Mutational analysis of a minibinder against a putative pyridoxamine 5'-phosphate oxidase domain

The target was a pyridoxamine 5'-phosphate oxidase putative domain-containing protein from Candidatus Glassbacteria.

Target sequence: METAKEINAMCKEVLAGAEWASIVTIDRGAPHLVATWGQYVTVYDDKTLLIPAGGYHRTAINLKSNPEMQLFAVSRKVKRPDGSIGQGCLIYGKGAVQTRGKFAGEIKKKYPWARGALVVKVKKVEIQL

Starting binder sequence: SLLEEILKKFKKMYKKIPKNKPYGEIDLDEYIKPLLKDLKFSAKEIREVAMKVSGGDPEIFDFLFVMLMGLVNFLKSQSS

All structures and binding changes came from computational predictions of each variant's interface, not from measurement.

1. I17A+K21G was predicted to come out level with the baseline, the starting design, and was not kept. Both positions lay in the binder's long loop. I17 had packed on target W20 and W37, whereas alanine made no steady contact. G21 gave up the lysine's packing on target W37, and its backbone hydrogen bond moved from target Y40 to W37. Neither side chain appeared essential, although new packing by binder P22 and Y23 may have compensated.

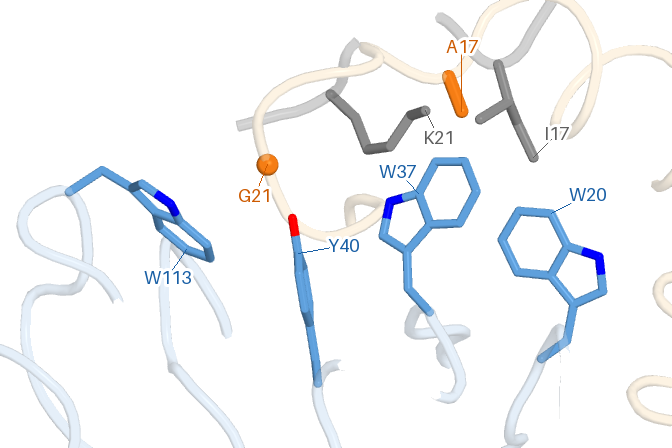
K21G and I17A near target W20, W37, Y40 and W113, with old side chains gray, new ones orange and target residues blue. Here and below, any dashes link polar atoms that lie close in one sampled model; some don't hold up in repeat predictions, and the text doesn't count them.

2. With L36R+A43E+E48D, the complex was predicted to be more stable, and this candidate became the baseline. In the binder loop, R36 kept the leucine's packing on target P31 and also reached A30. In helix 2, E43 formed a salt bridge with target R80 and packed on L129, which alanine had only grazed. Position 48 made no steady contact before or after. The new charge pair was a plausible source of the gain, but no mutation was tested alone.

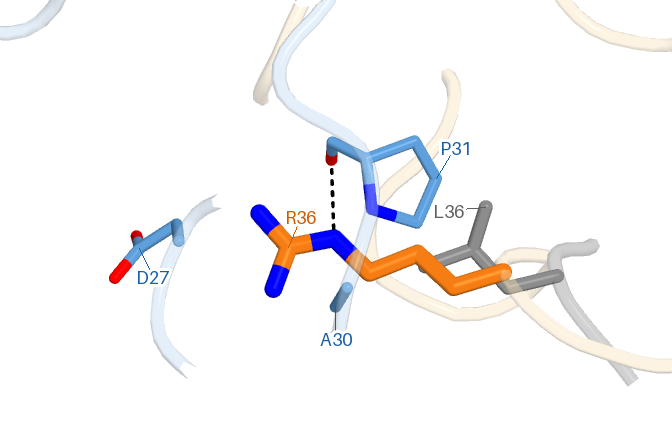
L36R with target D27, A30 and P31.

3. Predicted affinity was severely compromised by P18R+F63M, and the pair was discarded. In helix 3, F63 had packed on target W20 and A35, while methionine reached only W20. In the loop, P18 had brushed target W37, and arginine found no steady partner. Losing a broad aromatic face, a proline's restraint on the loop, or both could account for the result.

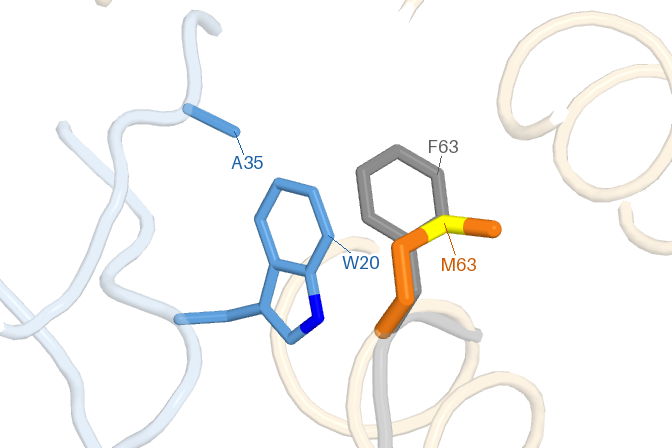
F63M with target W20 and A35.

4. The binder with E25D+D29N+M67W was a far weaker predicted hit than the baseline. In the loop, the shorter D25 kept its hydrogen bond to the target Y56 backbone but lost the glutamate's bond to T59 and packing on V34. N29 packed on target H32 as aspartate had. In helix 3, W67 lay against target L33 instead of the methionine's partners, S22 and A35. Too little reach at 25 and too much bulk at 67 were both plausible causes.

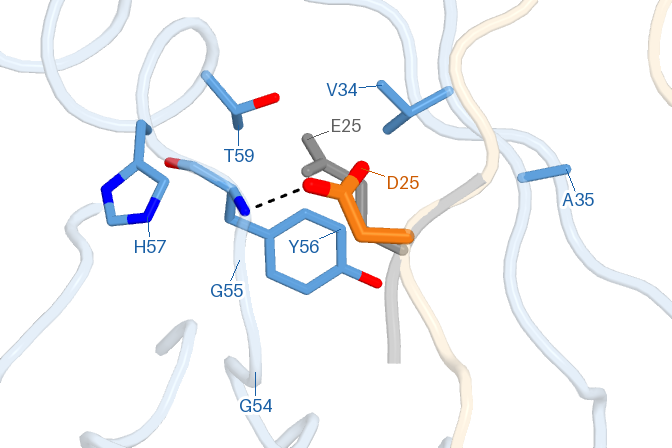
E25D with target V34, G55, Y56 and T59.

5. R36Y+N73G was predicted to fall behind the baseline. Y36, in the loop, retained target P31 but not A30. In helix 3, N73 had packed on target L90 and hydrogen-bonded to Q128, whereas glycine only skimmed Q70. Glycine also tends to destabilize helices, so this change may have cost both contacts and local order.

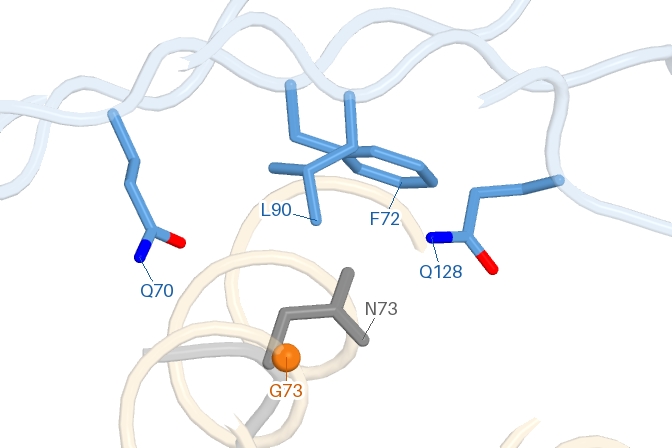
N73G with target Q70, F72, L90 and Q128.

6. The modelled complex was less stable with F65I+L75F, both in helix 3. F65 had packed on target V74 and L129, and isoleucine kept only V74. F75 packed on target P31 just as leucine had, so its added bulk brought no new partner. The smaller, branched side chain at 65 may have covered its hydrophobic patch less well than a ring.

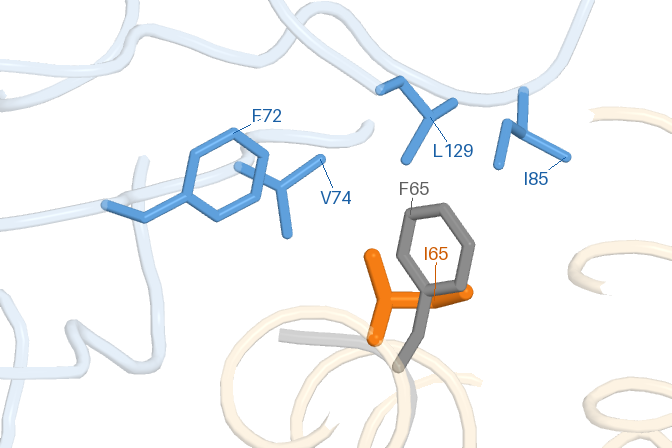
F65I with target F72, V74, I85 and L129.

7. For D62N+L71D+F74Y, all in helix 3, computed affinity was sharply reduced. N62 lost the aspartate's salt bridge with target R76 and instead hydrogen-bonded to the backbone of W20 and V74. D71 gave up the leucine's packing on target P31 and left a charge beside nonpolar V24, P31 and L33. Y74 kept the phenylalanine's packing on target V24, I26, P31 and Q70 but lost its backbone hydrogen bond to Q70. The broken charge pair and the poorly placed carboxylate were the likeliest liabilities.

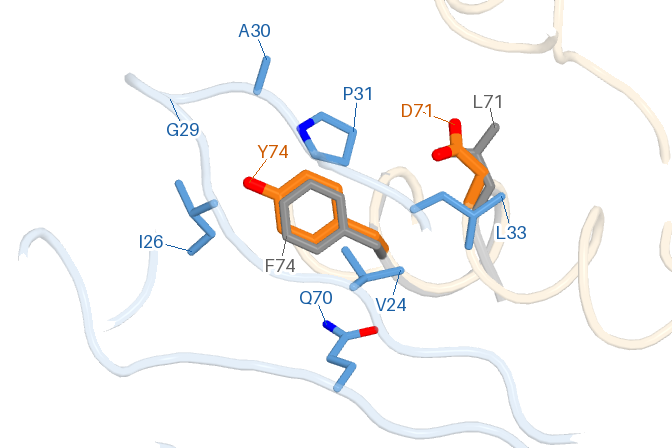
F74Y and L71D with target V24, I26, P31, L33 and Q70.

8. D29P+N73Q+F74H gave a weaker predicted hit than the baseline. P29 lost the aspartate's contact with target H32, and binder G24 and E25, earlier in the same loop, lost hydrogen bonds to the target backbone or its T36 and Y56 region. In helix 3, Q73 preserved the asparagine's contacts and added packing on target F72. H74 hydrogen-bonded to target Q70 but no longer reached I26. Proline may have distorted the loop, and histidine may have been too polar for the surface that phenylalanine had covered.

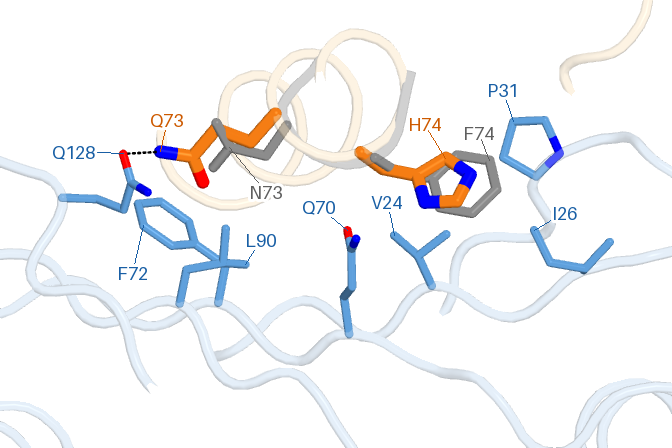
F74H and N73Q with target V24, I26, P31, Q70, F72, L90 and Q128.

9. I17V+R36P was predicted to finish about even with the baseline, which was retained. In the loop, V17 kept target W37 but lost W20, and P36 made neither of the arginine's contacts with target A30 and P31. These contacts therefore seemed dispensable, which argued against R36 packing as the main source of the gain in candidate 2.

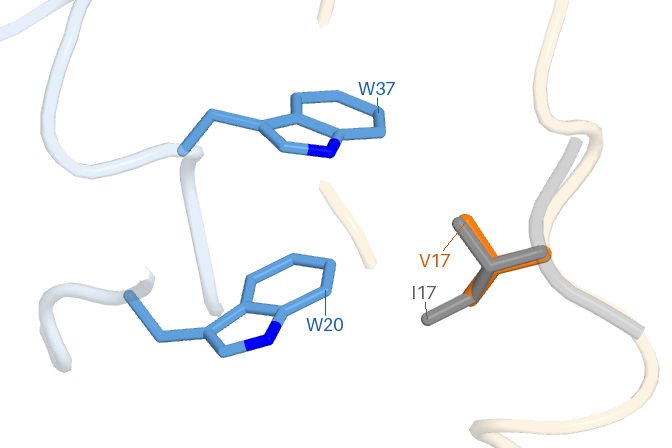
I17V with target W20 and W37.

10. Y14L+G24A+G70A made the predicted complex less stable. L14, in helix 1, still packed on target W20. In the loop, A24 kept the glycine's backbone hydrogen bonds to target T36 and Y56 and added packing on Y40, P52, Y56 and W113. In helix 3, A70 packed on target F72, which glycine had scarcely reached. These added contacts did not explain the decline, although crowding at either former glycine was possible.

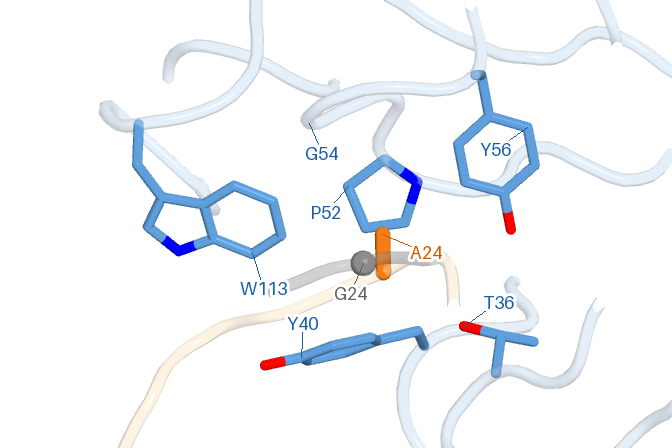
G24A with target T36, Y40, P52, Y56 and W113.

11. Predicted affinity was essentially unaltered by D29H+F65Y, and the baseline stood. H29, in the loop, packed on target H32 as aspartate had. In helix 3, Y65 kept target V74 and exchanged L129 for F72. Taken with candidate 6, this suggested that an aromatic ring at 65 mattered more than the particular contact with L129.

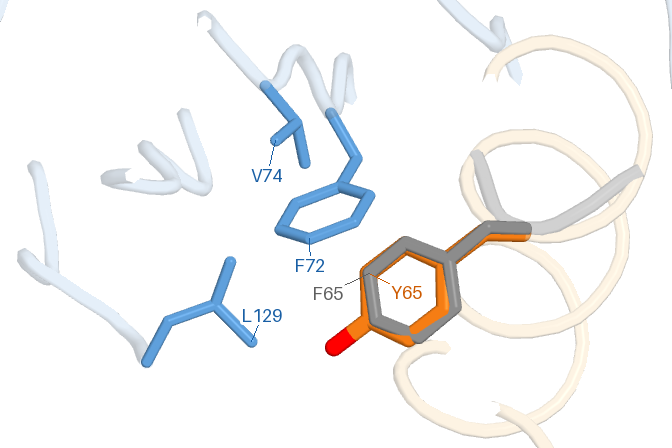
F65Y with target F72, V74 and L129.

12. The G24M+M67Y+L71W binder was a much weaker hit than the baseline in the prediction. In the loop, M24 packed on target W20 and W37 but lost the backbone hydrogen bond to Y56, while neighboring binder E25 lost target V34 and T59. In helix 3, Y67 traded target S22 for L33, and W71 contacted only P31, as leucine had. All three side chains were larger, and together they probably overfilled a closely fitted interface.

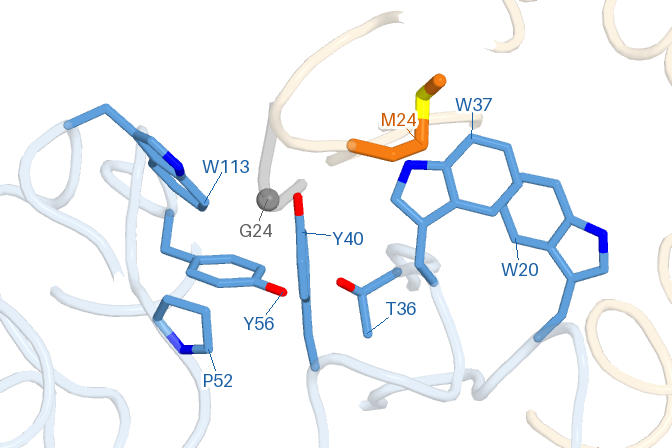
G24M with target W20, T36, W37 and Y56.

13. D29S+M67Q was predicted to come out ahead of the baseline and replaced it. In the loop, S29 kept the packing on target H32 and added a hydrogen bond to the L33 backbone. In helix 3, Q67 retained the methionine's packing on target S22 and A35 and hydrogen-bonded to the A21 backbone. Glutamine resembles methionine in length but ends in an amide, which apparently suited a site with an available backbone partner. The two contributions could not be separated.

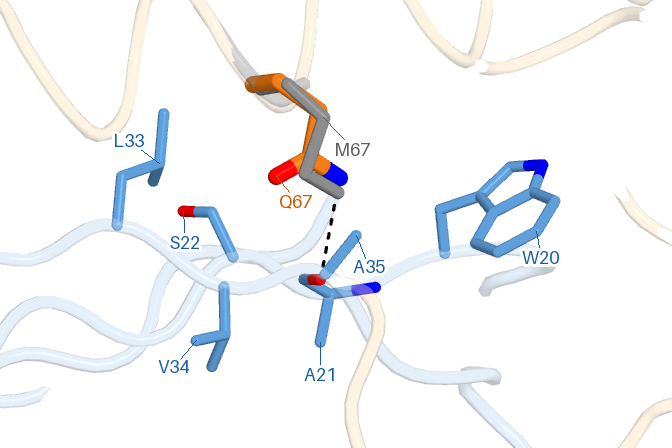
M67Q with target A21, S22 and A35.

14. With I17V+Q67T, the complex was expected to be less stable than the new baseline. V17 lost the loop's isoleucine contact with target W20. In helix 3, the shorter T67 lost the hydrogen bond to target A21 and made only glancing contact with S22, L33 and A35. Because I17V had been tolerated in candidate 9, albeit in another background, insufficient reach at 67 was the likelier cause.

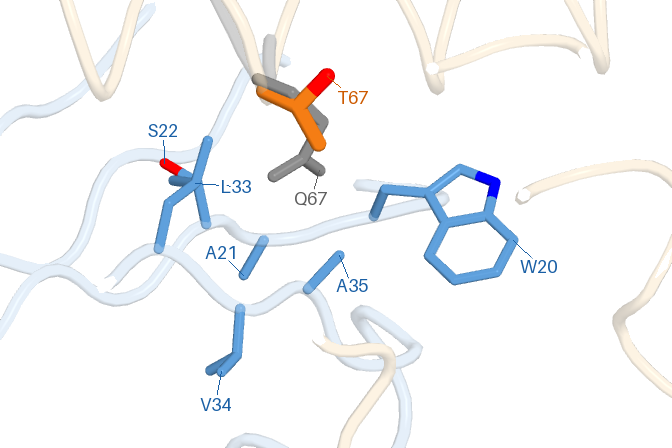
Q67T with target A21, S22, L33 and A35.

15. Modelled affinity was heavily compromised by E25T+Q67I. In the loop, T25 packed on target G55 and Y56 but lost V34 and both of the glutamate's hydrogen bonds, to T59 and the Y56 backbone. In helix 3, I67 packed on target L33 and A35, left S22 and could not hydrogen-bond to A21. Both changes replaced a long polar side chain with a short, branched one, and the lost hydrogen bonds offered a likely explanation.

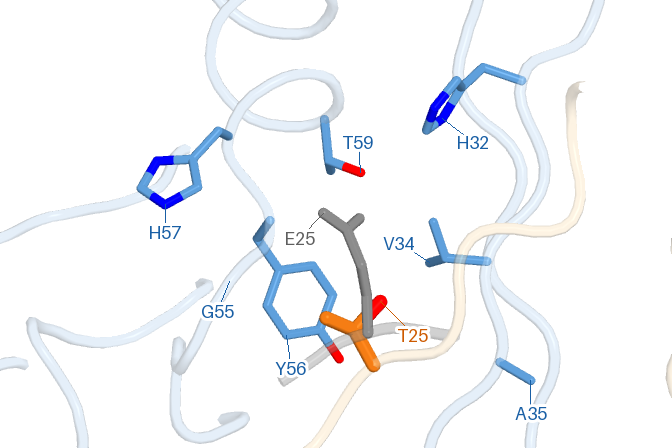
E25T with target V34, G55, Y56 and T59.

16. Y23K+V66T+Q78M gave a predicted hit comparable to the baseline and was not adopted. In the loop, K23 lost the tyrosine's packing on target W113. In helix 3, T66 kept target W20 and A21 but lost V74, and M78 came only into light contact with target G29, where glutamine had made no steady contact. Threonine's valine-like shape may have preserved enough of the fit.

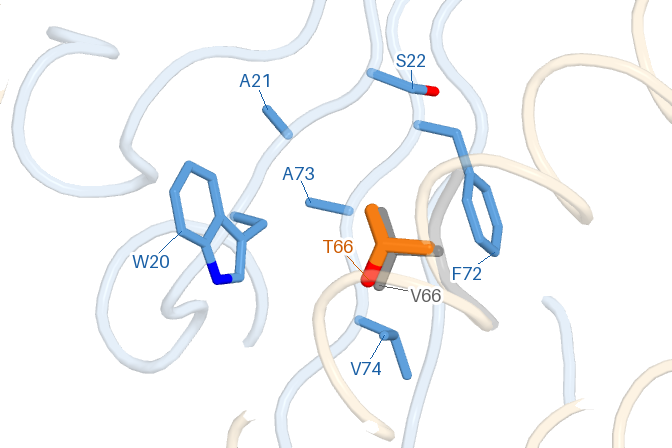
V66T with target W20, A21 and V74.

17. K21F+S29Y+V66N was predicted to trail the baseline. In the loop, F21 lost the lysine's packing on target W37 and hydrogen bonds to Q39 and Y40, while Y29 kept H32 but lost the bond to the L33 backbone. In helix 3, N66 hydrogen-bonded to the backbone of target F72 and V74 but kept only W20 of the valine's packing partners. Adjacent binder Q67 also lost its bond to target A21. Unlike threonine, asparagine may have disturbed the local fit, although the loop changes could also have contributed.

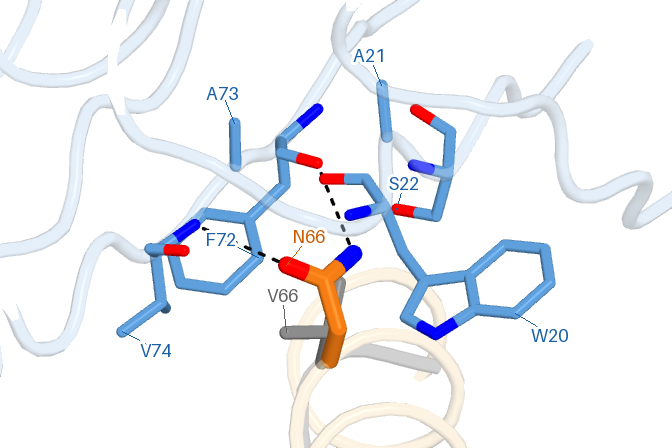
V66N with target W20, A21, F72 and V74.

18. The predicted complex was far less stable with L28F+R47L. In the loop, F28 packed on target L33 and A35 but lost the leucine's backbone-to-backbone hydrogen bond with L33. In helix 2, L47 packed on target I85 and removed a positive charge near R80, a change that looked favorable in itself. The larger ring may therefore have pried the binder loop away from the target strand.

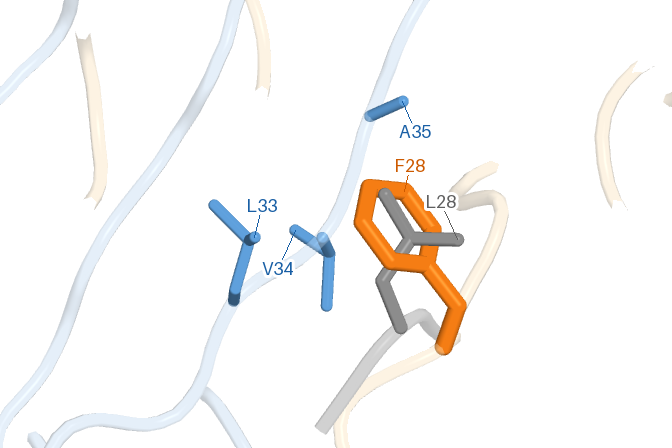
L28F with target L33, V34 and A35.

19. Computed affinity dropped steeply with E59W+D62K, both in helix 3. W59 packed on target V74, S75 and R76, where glutamate had hardly made contact. K62 lost the salt bridge with target R76 and placed a positive charge near R80, despite new hydrogen bonds to the backbone of I85 and G86. The binder shifted on the target, and binder I26 lost its packing on target W20 and A35. As in candidate 7, the result was consistent with a need for an acid at 62, although the tryptophan's bulk may have contributed.

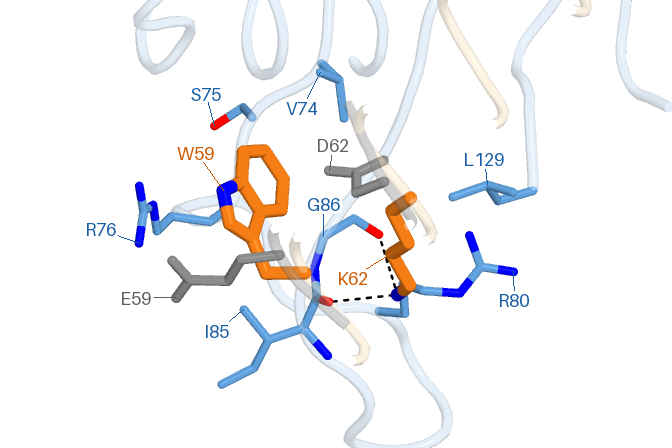
D62K and E59W with target V74, S75, R76, R80, I85 and G86, the old binder laid onto the new pose.

The best design was candidate 13, carrying D29S+L36R+A43E+E48D+M67Q. Its interface was confidently modelled, and it was predicted to bind far better than the starting design.

Final binder sequence: SLLEEILKKFKKMYKKIPKNKPYGEIDLSEYIKPLRKDLKFSEKEIRDVAMKVSGGDPEIFDFLFVQLMGLVNFLKSQSS

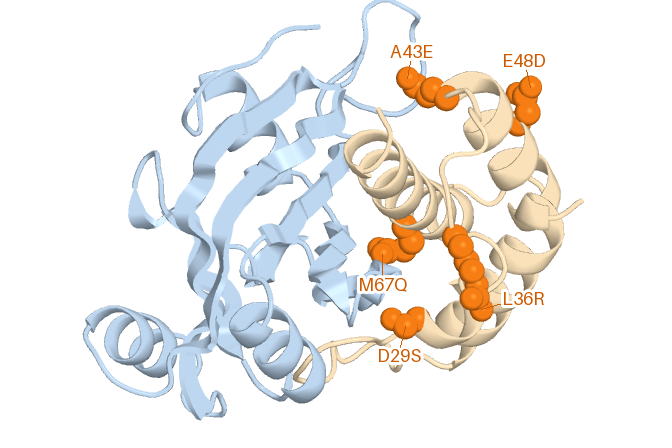
The whole final complex, with the target pale blue, the binder pale orange and side chains that differ from the start as orange spheres.

The predictions favored a binder whose loop paired with the target's L33 to A35 strand while helix 3 covered the adjacent sheet. Since mutations were always combined, preferences at single positions remained inferences. In the loop, the favored residues were glycine at 24, a long glutamate at 25 reaching target Y56 and T59, and I26 and L28 making backbone hydrogen bonds to the strand. Serine at 29 added a further bond to target L33.

In helix 3, the predictions favored phenylalanine at 63 against target W20 and A35, an aromatic ring at 65, and valine or threonine at 66. Glutamine at 67 suited the target A21 backbone and S22, while N73 lay against target L90, and nonpolar L71 and F74 covered the patch around target P31. Acids at binder 43 and 62 complemented target R80 and R76. Binder positions 17, 23 and 36 appeared more permissive.

The predictions disfavored added bulk at binder 24, 28, 67 and 71, shorter or branched side chains at 25 and 67, a charge at 71, more polar rings at 74, and loss of the acid at 62. Extra packing often failed to help, particularly when it came at the expense of a hydrogen bond or salt bridge.